Designing a nanobody against ribosomal protein bL21

How does a binder grip a surface where hydrophobic side chains lie among charged ones? It has to cover the greasy groups without stranding polar atoms away from both water and bonding partners. That is the problem posed by the strands and loops at this site on our target, large ribosomal subunit protein bL21.

Target sequence: MFAVIKTGGKQYRVKENDVIFIELLEGKSGEPVFFNEVLMAGKGDDVETGKPDLKKVVEGTIVSQEKGPKLVIQKFRRRKNSKTRTGHRQLITKVRITAIKDA

Starting nanobody: EVQLVESGGGLVQPGRSLTLSCAASGFTVSDYVVGWYRQAPGKQRELVAAIFRSYIKYIDSVRGRFTISRDNAKNSIYLQMNSLRPEDTALYYCARVRSHSSYDTGRTYWGQGTQVTVSS

The two are predicted to dock like this:
């Protein structure tokens, strides 16, 4: 069985035991998380879609809070021959999907 | 403004019962995953029970003894705690659990907590 969840403005196609990286959620490793916006669910060729969502919830467990890829910004505008680099990494949440349930 | 106000805690003997109440404002409880957490001295805060529509989850240590419920007309949730044990002693929090559907906050909202003490 798979589901399509919407969280952090993005969609994820998931099944039990998948690991996904999502927009930061508050919480510590081992804490449960719940995804209550489920757009689609299916098994094999049988697919349900909701309007606006299905009556389902997807359970997960927080694995870790991590930093995303480092972004480097190069500034040319201030000085013609100088370069300034700034690193920035956004926090993301690693989640293991544990169940897809009716809600 | 999101607010959650717990009540109903107290000191009770082992084997007795308590009912906790949580009045919510600033949001509709039926639209979110809501529930109860507890924090015992020296331990991390842990989920006890959560409810969303017809979905209900309990941790194993309270299954069969605790019952979560929701009253949509009063915008409230409840925790009926039966067969209380000394290890249930904790500060109990009502929460709107982080579970975004329409925006990206990643945030749980907490009440102030109500103390439950189970002791002879």
């Amino acid at each position: 069985m798979f589901a399509v969840i919407k969280t952090g403005g993005k969609q994820y196609r998931v099944k039990e035991n998948d690991v996904i990286f999502i927009e930061l959620l508050e919480g510590k490793s081992g804490e449960p998380v719940f995804f209550n916006e489920v757009l689609m669910a299916g098994k094999g060729d049988d697919v349900e879609t909701g309007k606006p969502d299905l009556k389902k919830v997807v359970e997960g467990t927080i694995v870790s809070q991590e930093k995303g890829p480092k972004l480097v910004i190069q500034k040319f505008r201030r000085r013609k021959n100088s370069k300034t680099r700034t690193g920035h990494r956004q926090l993301i949440t690693k989640v293991r999907i544990t169940a897809i349930k009716d809600a | 403004e999101v607010q959650l106000v717990e009540s109903g805690g107290g000191l009770v003997q082992p084997g007795r019962s308590l009912t906790l109440s949580c009045a919510a404002s600033g949001f509709t409880v039926s639209d979110y995953v809501v529930g109860w957490y507890r924090q015992a001295p020296g331990k991390q805060r842990e989920l006890v029970a959560a409810i969303f529509r017809s979905y209900i989850k309990y941790i194993d240590s309270v299954r069969g003894r605790f019952t979560i419920s929701r009253d949509n007309a009063k915008n409230s949730i409840y925790l009926q705690m039966n067969s209380l044990r000394p290890e249930d002693t904790a500060l109990y929090y009502c929460a709107r659990v982080r579970s975004h559907s329409s925006y990206d906050t990643g945030r749980t909202y907490w009440g102030q907590g109500t103390q439950v003490t189970v002791s002879s």

All structures and binding outcomes here are computational estimates, and none has been measured. Each step makes replacements in the baseline, the best design so far. Numbering runs sequentially along each chain, not by an antibody scheme, and residues are the nanobody's unless assigned to the target.

What does H100->I do in CDR3?

Result: Computed binding goes down sharply. Histidine rests against target L25, a plausible partner for isoleucine too, yet the variant cannot be placed reliably. Isoleucine branches close to the backbone, which may not suit this loop.

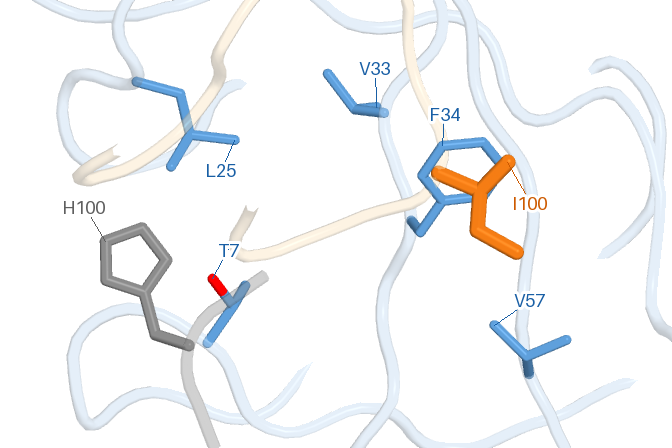
H100->I laid onto the baseline pose near target T7 and L25, with the old side chain gray, the new orange and target residues blue. Here and below, any dashes link polar atoms that lie close in one sampled model; a bond that most other predictions lack is treated as absent in the text.

How does A50->M fare in CDR2?

Result: Predicted affinity falls. Either side chain touches target F34, but with methionine, Y55 loses its contact with that ring and R98 its salt bridge to target E31. The longer chain may crowd its neighbours.

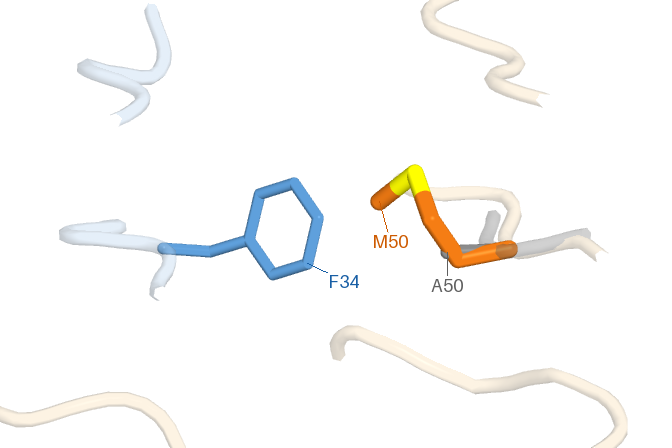
A50->M beside target F34.

What about F52->S in CDR2 with S101->R in CDR3?

Result: The pair underperforms badly in silico. In the baseline, F52 lies against target N36 and A103, and S101 against target E37. Arginine might seem a natural partner for that glutamate, but no dependable complex emerges, and either replacement could be responsible.

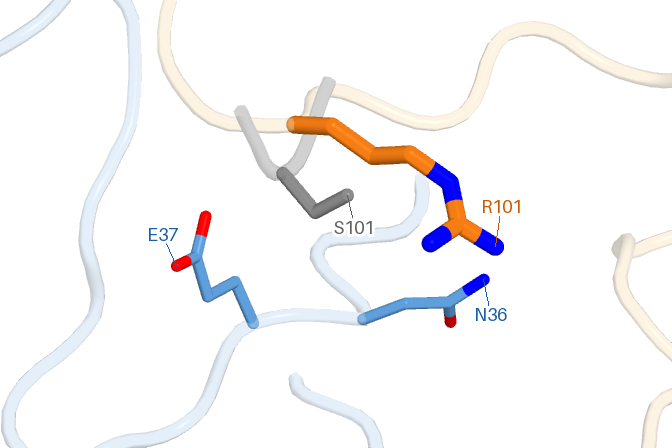
S101->R near target N36 and E37.

What happens with Y55->A in CDR2 and R98->F in CDR3?

Result: This is expected to be a much weaker binder, and its placement is uncertain. Y55 spans target F34, V57, K101 and A103 and hydrogen-bonds to target E59, while R98 bonds to target E31 and the backbone of E26. Neither new side chain can supply those bonds.

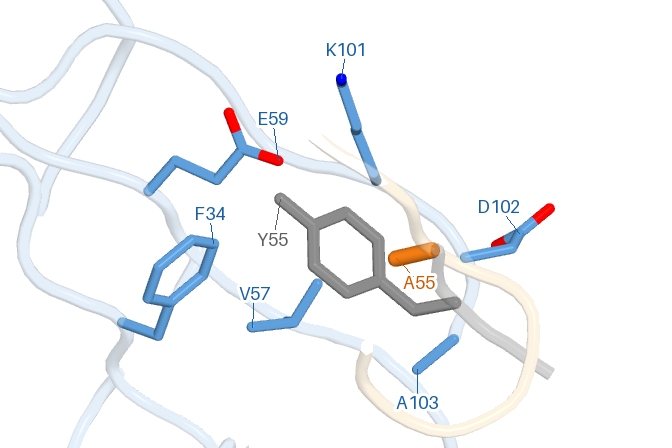
Y55->A among target F34, V57 and E59.

And Y55->H on its own?

Result: Computed binding goes down. Histidine keeps the hydrogen bond to target E59 and contact with target V57, K101 and A103, but its smaller ring misses target F34. Nearby, R53 loses its salt bridge to target D53, and S54 its bond to the backbone of target A103.

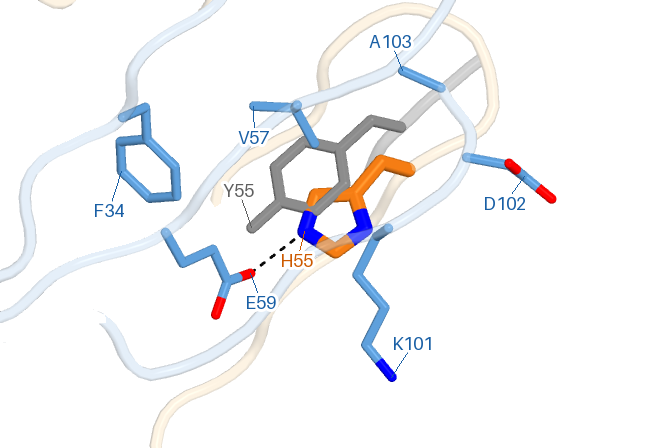
Y55->H with target F34, E59 and A103.

Where do S99->Y and S101->V take CDR3?

Result: The variant underperforms in silico. Valine still meets target E37. Tyrosine lies across target F34, F35 and N36 but gives up serine's hydrogen bond to that asparagine, and R98 loses its polar links. The added packing apparently does not repay those losses.

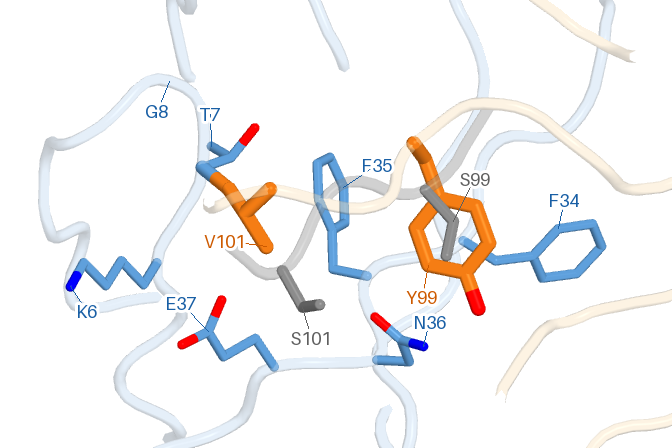
S99->Y and S101->V near target F34, F35, N36 and E37.

What does Y55->K bring?

Result: Predicted affinity falls steeply, with no trustworthy arrangement to inspect. Lysine could in principle pair with target E59, but a flexible charged chain is probably a poor substitute for a ring lying against target F34 and V57.

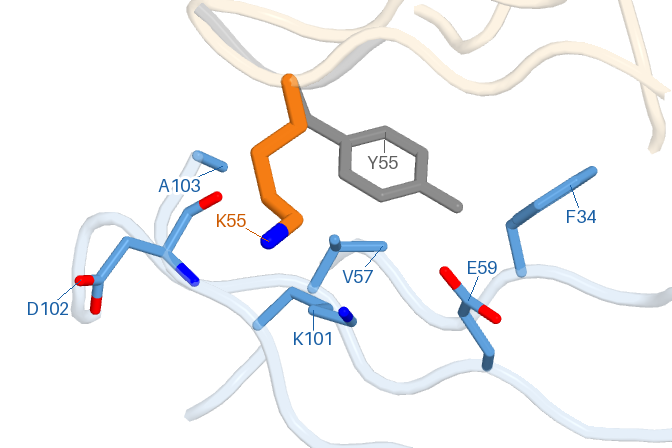
Y55->K laid onto the baseline pose by target F34, V57 and E59.

In CDR1, what is the effect of V33->F?

Result: Computed binding is essentially unchanged, so the baseline stays. The ring keeps valine's contact with target F34 and reaches target N36 and V57, but the salt bridges of R53 and R98 disappear. Gains and losses may cancel.

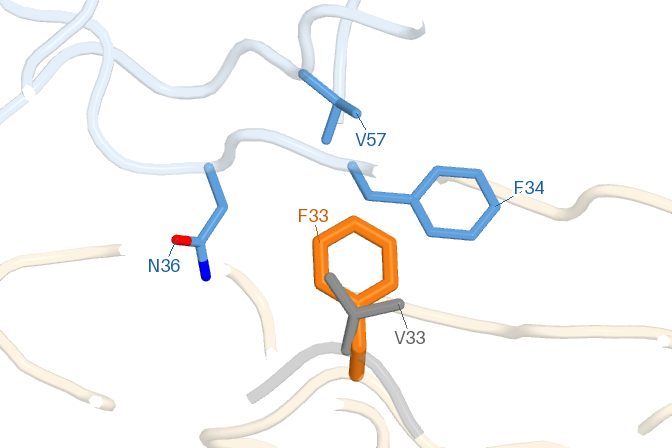
V33->F beside target F34, N36 and V57.

How does Y55->Q compare with the baseline?

Result: It is expected to be a far weaker binder, and its position on the target is unresolved. Glutamine can donate a hydrogen bond, as tyrosine does to target E59, so that ability alone seems insufficient.

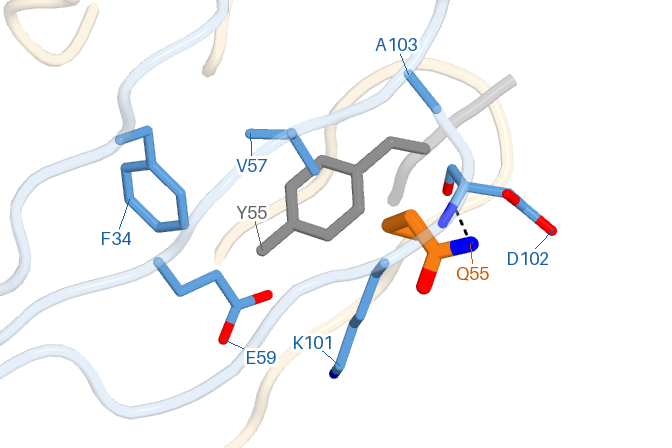
Y55->Q near target F34, V57 and E59.

What if V97->M accompanies H100->I in CDR3?

Result: Computed binding goes far down. The original residues touch target F34 and L25 respectively, and the new contacts cannot be read with confidence. Isoleucine already does poorly alone, so we learn little about methionine.

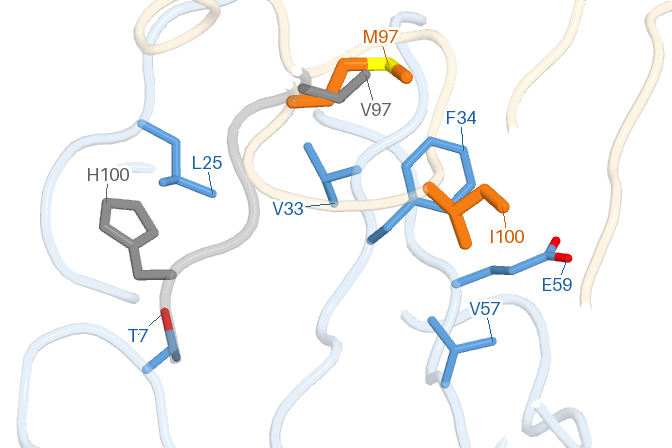
V97->M and H100->I laid onto the baseline pose near target L25 and F34.

What follows from D104->Y, further along CDR3?

Result: Predicted affinity falls. Neither residue holds a consistent target contact, yet R98 lets go of target E26 and S99 loses its bond to target N36. The effect may be indirect, through the loop's shape.

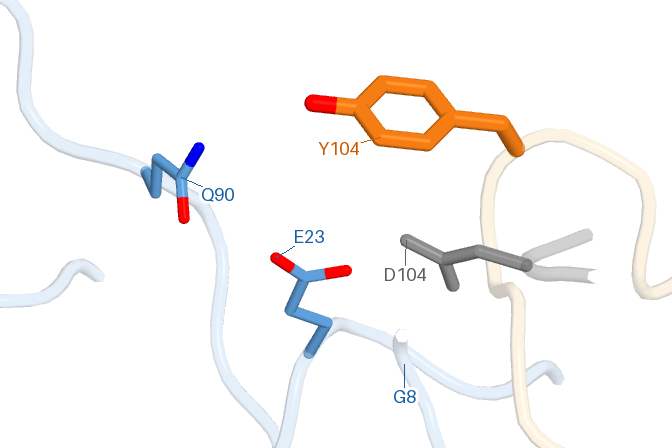
D104->Y with target G8, E23 and Q90.

What about S99->T with T108->H, both in CDR3?

Result: Predicted affinity rises, and this becomes the baseline. Threonine keeps the hydrogen bond to target N36 and, with its extra methyl group, also nestles against target F34 and N36. T108 only grazes target E26, and H108 finds no regular partner. The contacts point to threonine, but this step cannot separate the replacements.

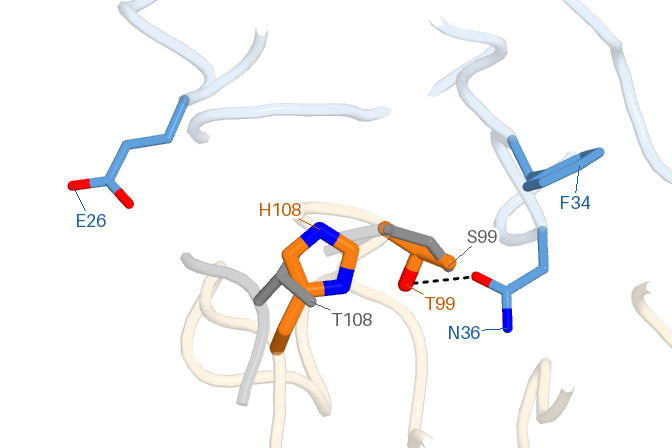
S99->T and T108->H near target E26, F34 and N36.

What does the charge reversal R98->D do?

Result: It outperforms the baseline in silico and is carried forward. Arginine leans on target L25 and bonds to the backbone of target E26, whereas aspartate merely brushes the leucine. H108 now settles against target E26 with a backbone hydrogen bond, so removing the long arginine may let the loop reseat.

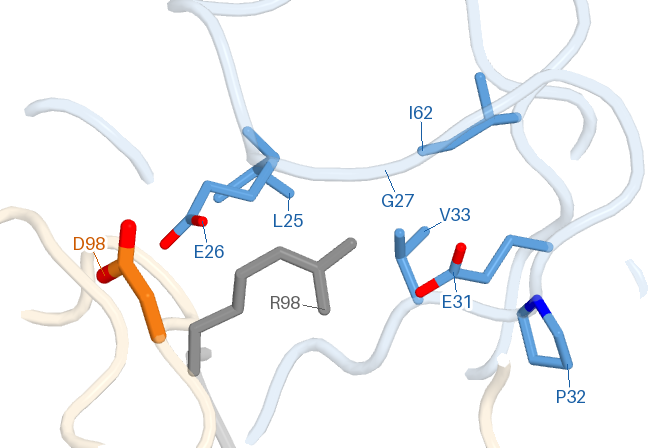
R98->D near target L25, E26 and E31.

How does Y55->K fare now, alongside S102->H in CDR3?

Result: Computed binding goes down heavily, leaving no credible model of the complex. The pair removes both the tyrosine bonded to target E59 and a serine that now hydrogen-bonds to target E37. Given its earlier showing, lysine alone could account for this.

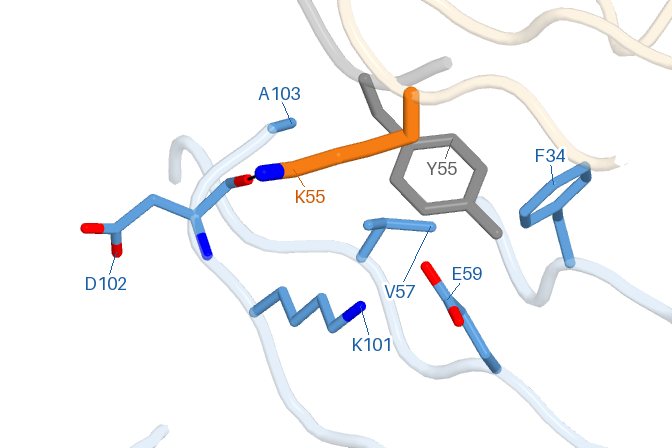
Y55->K among target F34, E59 and K101.

What happens with F52->Y and H100->G together?

Result: The design is expected to be a stronger binder and becomes the baseline. Tyrosine retains target N36 and A103 but leaves target V57. Glycine sheds the contacts histidine has by now with target E23, L24 and L25, keeping the backbone-to-backbone bond with target G8. The contacts do not explain the gain, though glycine's flexibility might relax the loop.

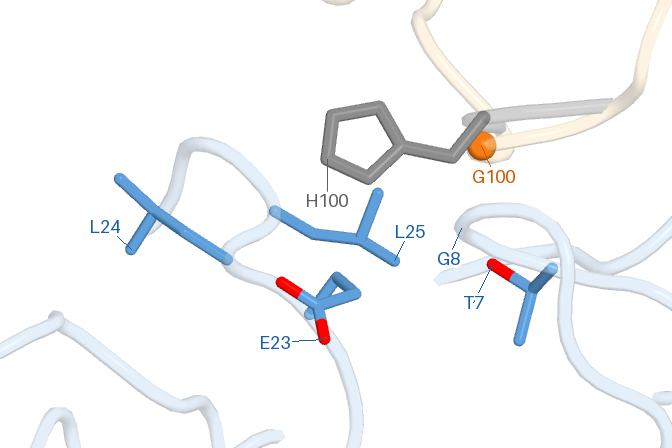
H100->G near target G8, E23, L24 and L25.

And G100->V at the same position?

Result: Predicted affinity falls a long way. The bond to target G8 vanishes, valine only skims target N36 and E37, and T99, S101 and S102 all lose contacts. As with isoleucine, branching beside the backbone seems to disturb the loop.

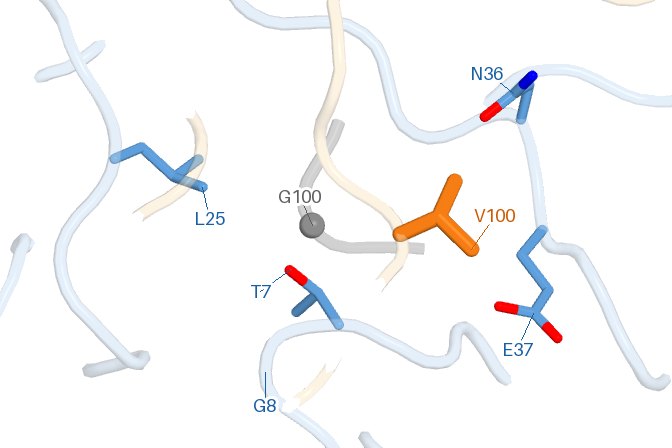
G100->V with target G8, N36 and E37.

What comes of combining Y55->M and T99->V?

Result: The variant underperforms by a wide margin in silico. Methionine keeps target F34 and V57 but loses target K101, A103 and the bond to E59. Valine, shaped like threonine without the hydroxyl, touches target F34 and F35 but loses target N36. Both missing hydrogen bonds may matter.

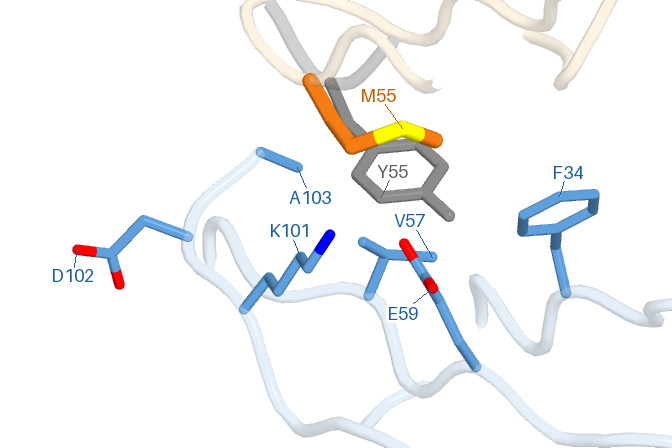
Y55->M beside target F34, V57 and E59.

What about A50->F with Y55->T?

Result: Computed binding goes down sharply, and the baseline stands. Phenylalanine extends the contact from target F34 to target P32 and V33, but L47 and T99 lose their hold on the target ring. Threonine reaches only target F34 and V57. A ring at 50 apparently cannot make up for one removed at 55.

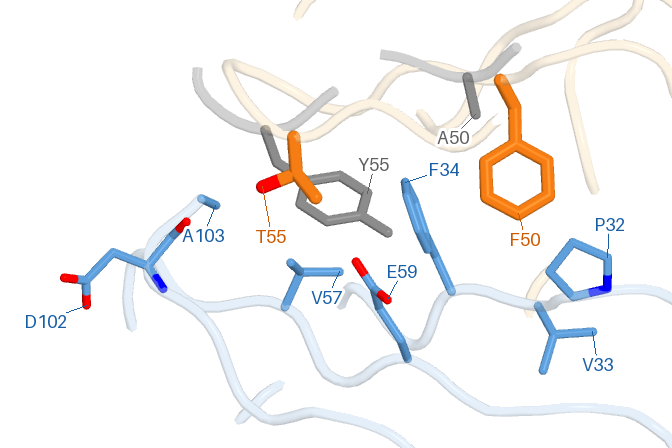
A50->F and Y55->T near target P32, V33, F34 and V57.

The best design overall carries F52->Y, R98->D, S99->T, H100->G and T108->H. It has a confidently modelled interface and is expected to be a much stronger binder than the starting nanobody.

Final sequence: EVQLVESGGGLVQPGRSLTLSCAASGFTVSDYVVGWYRQAPGKQRELVAAIYRSYIKYIDSVRGRFTISRDNAKNSIYLQMNSLRPEDTALYYCARVDTGSSYDTGRHYWGQGTQVTVSS

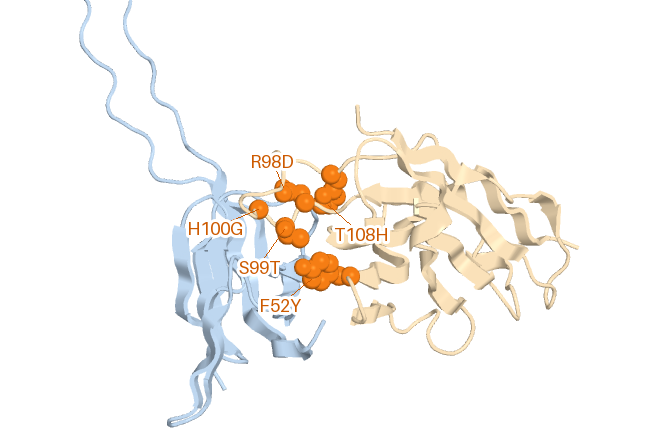
The final complex, with the target pale blue, the nanobody pale orange and side chains that differ from the start as orange spheres.

So what does this target want? The predictions favor surrounding target F34 with V33, framework L47, A50, Y55, K57 and T99, while R53 and K57 form salt bridges to target D53 and E59. The clearest preference is for tyrosine at 55, which joins broad aromatic packing to a hydrogen bond with target E59. Position 50 does best small, and extra bulk at 33 brings no computed gain.

In CDR3, they favor a small hydroxyl-bearing residue at 99 for target N36, glycine at 100 against the backbone of target G8, and serines at 101 and 102 beside target E37. Aspartate is preferred to arginine at 98 when H108 is there to meet target E26. The choices at 99, 101, 102 and 108 rest on paired replacements and are less certain, as are the aromatic ring at 52 and glycine's edge over histidine.

The predictions argue against losing the ring at 55, putting valine or isoleucine at 100, and trading hydrogen bonds for bulk. Even a loop residue with no regular target partner, such as D104, may help hold its neighbours in place.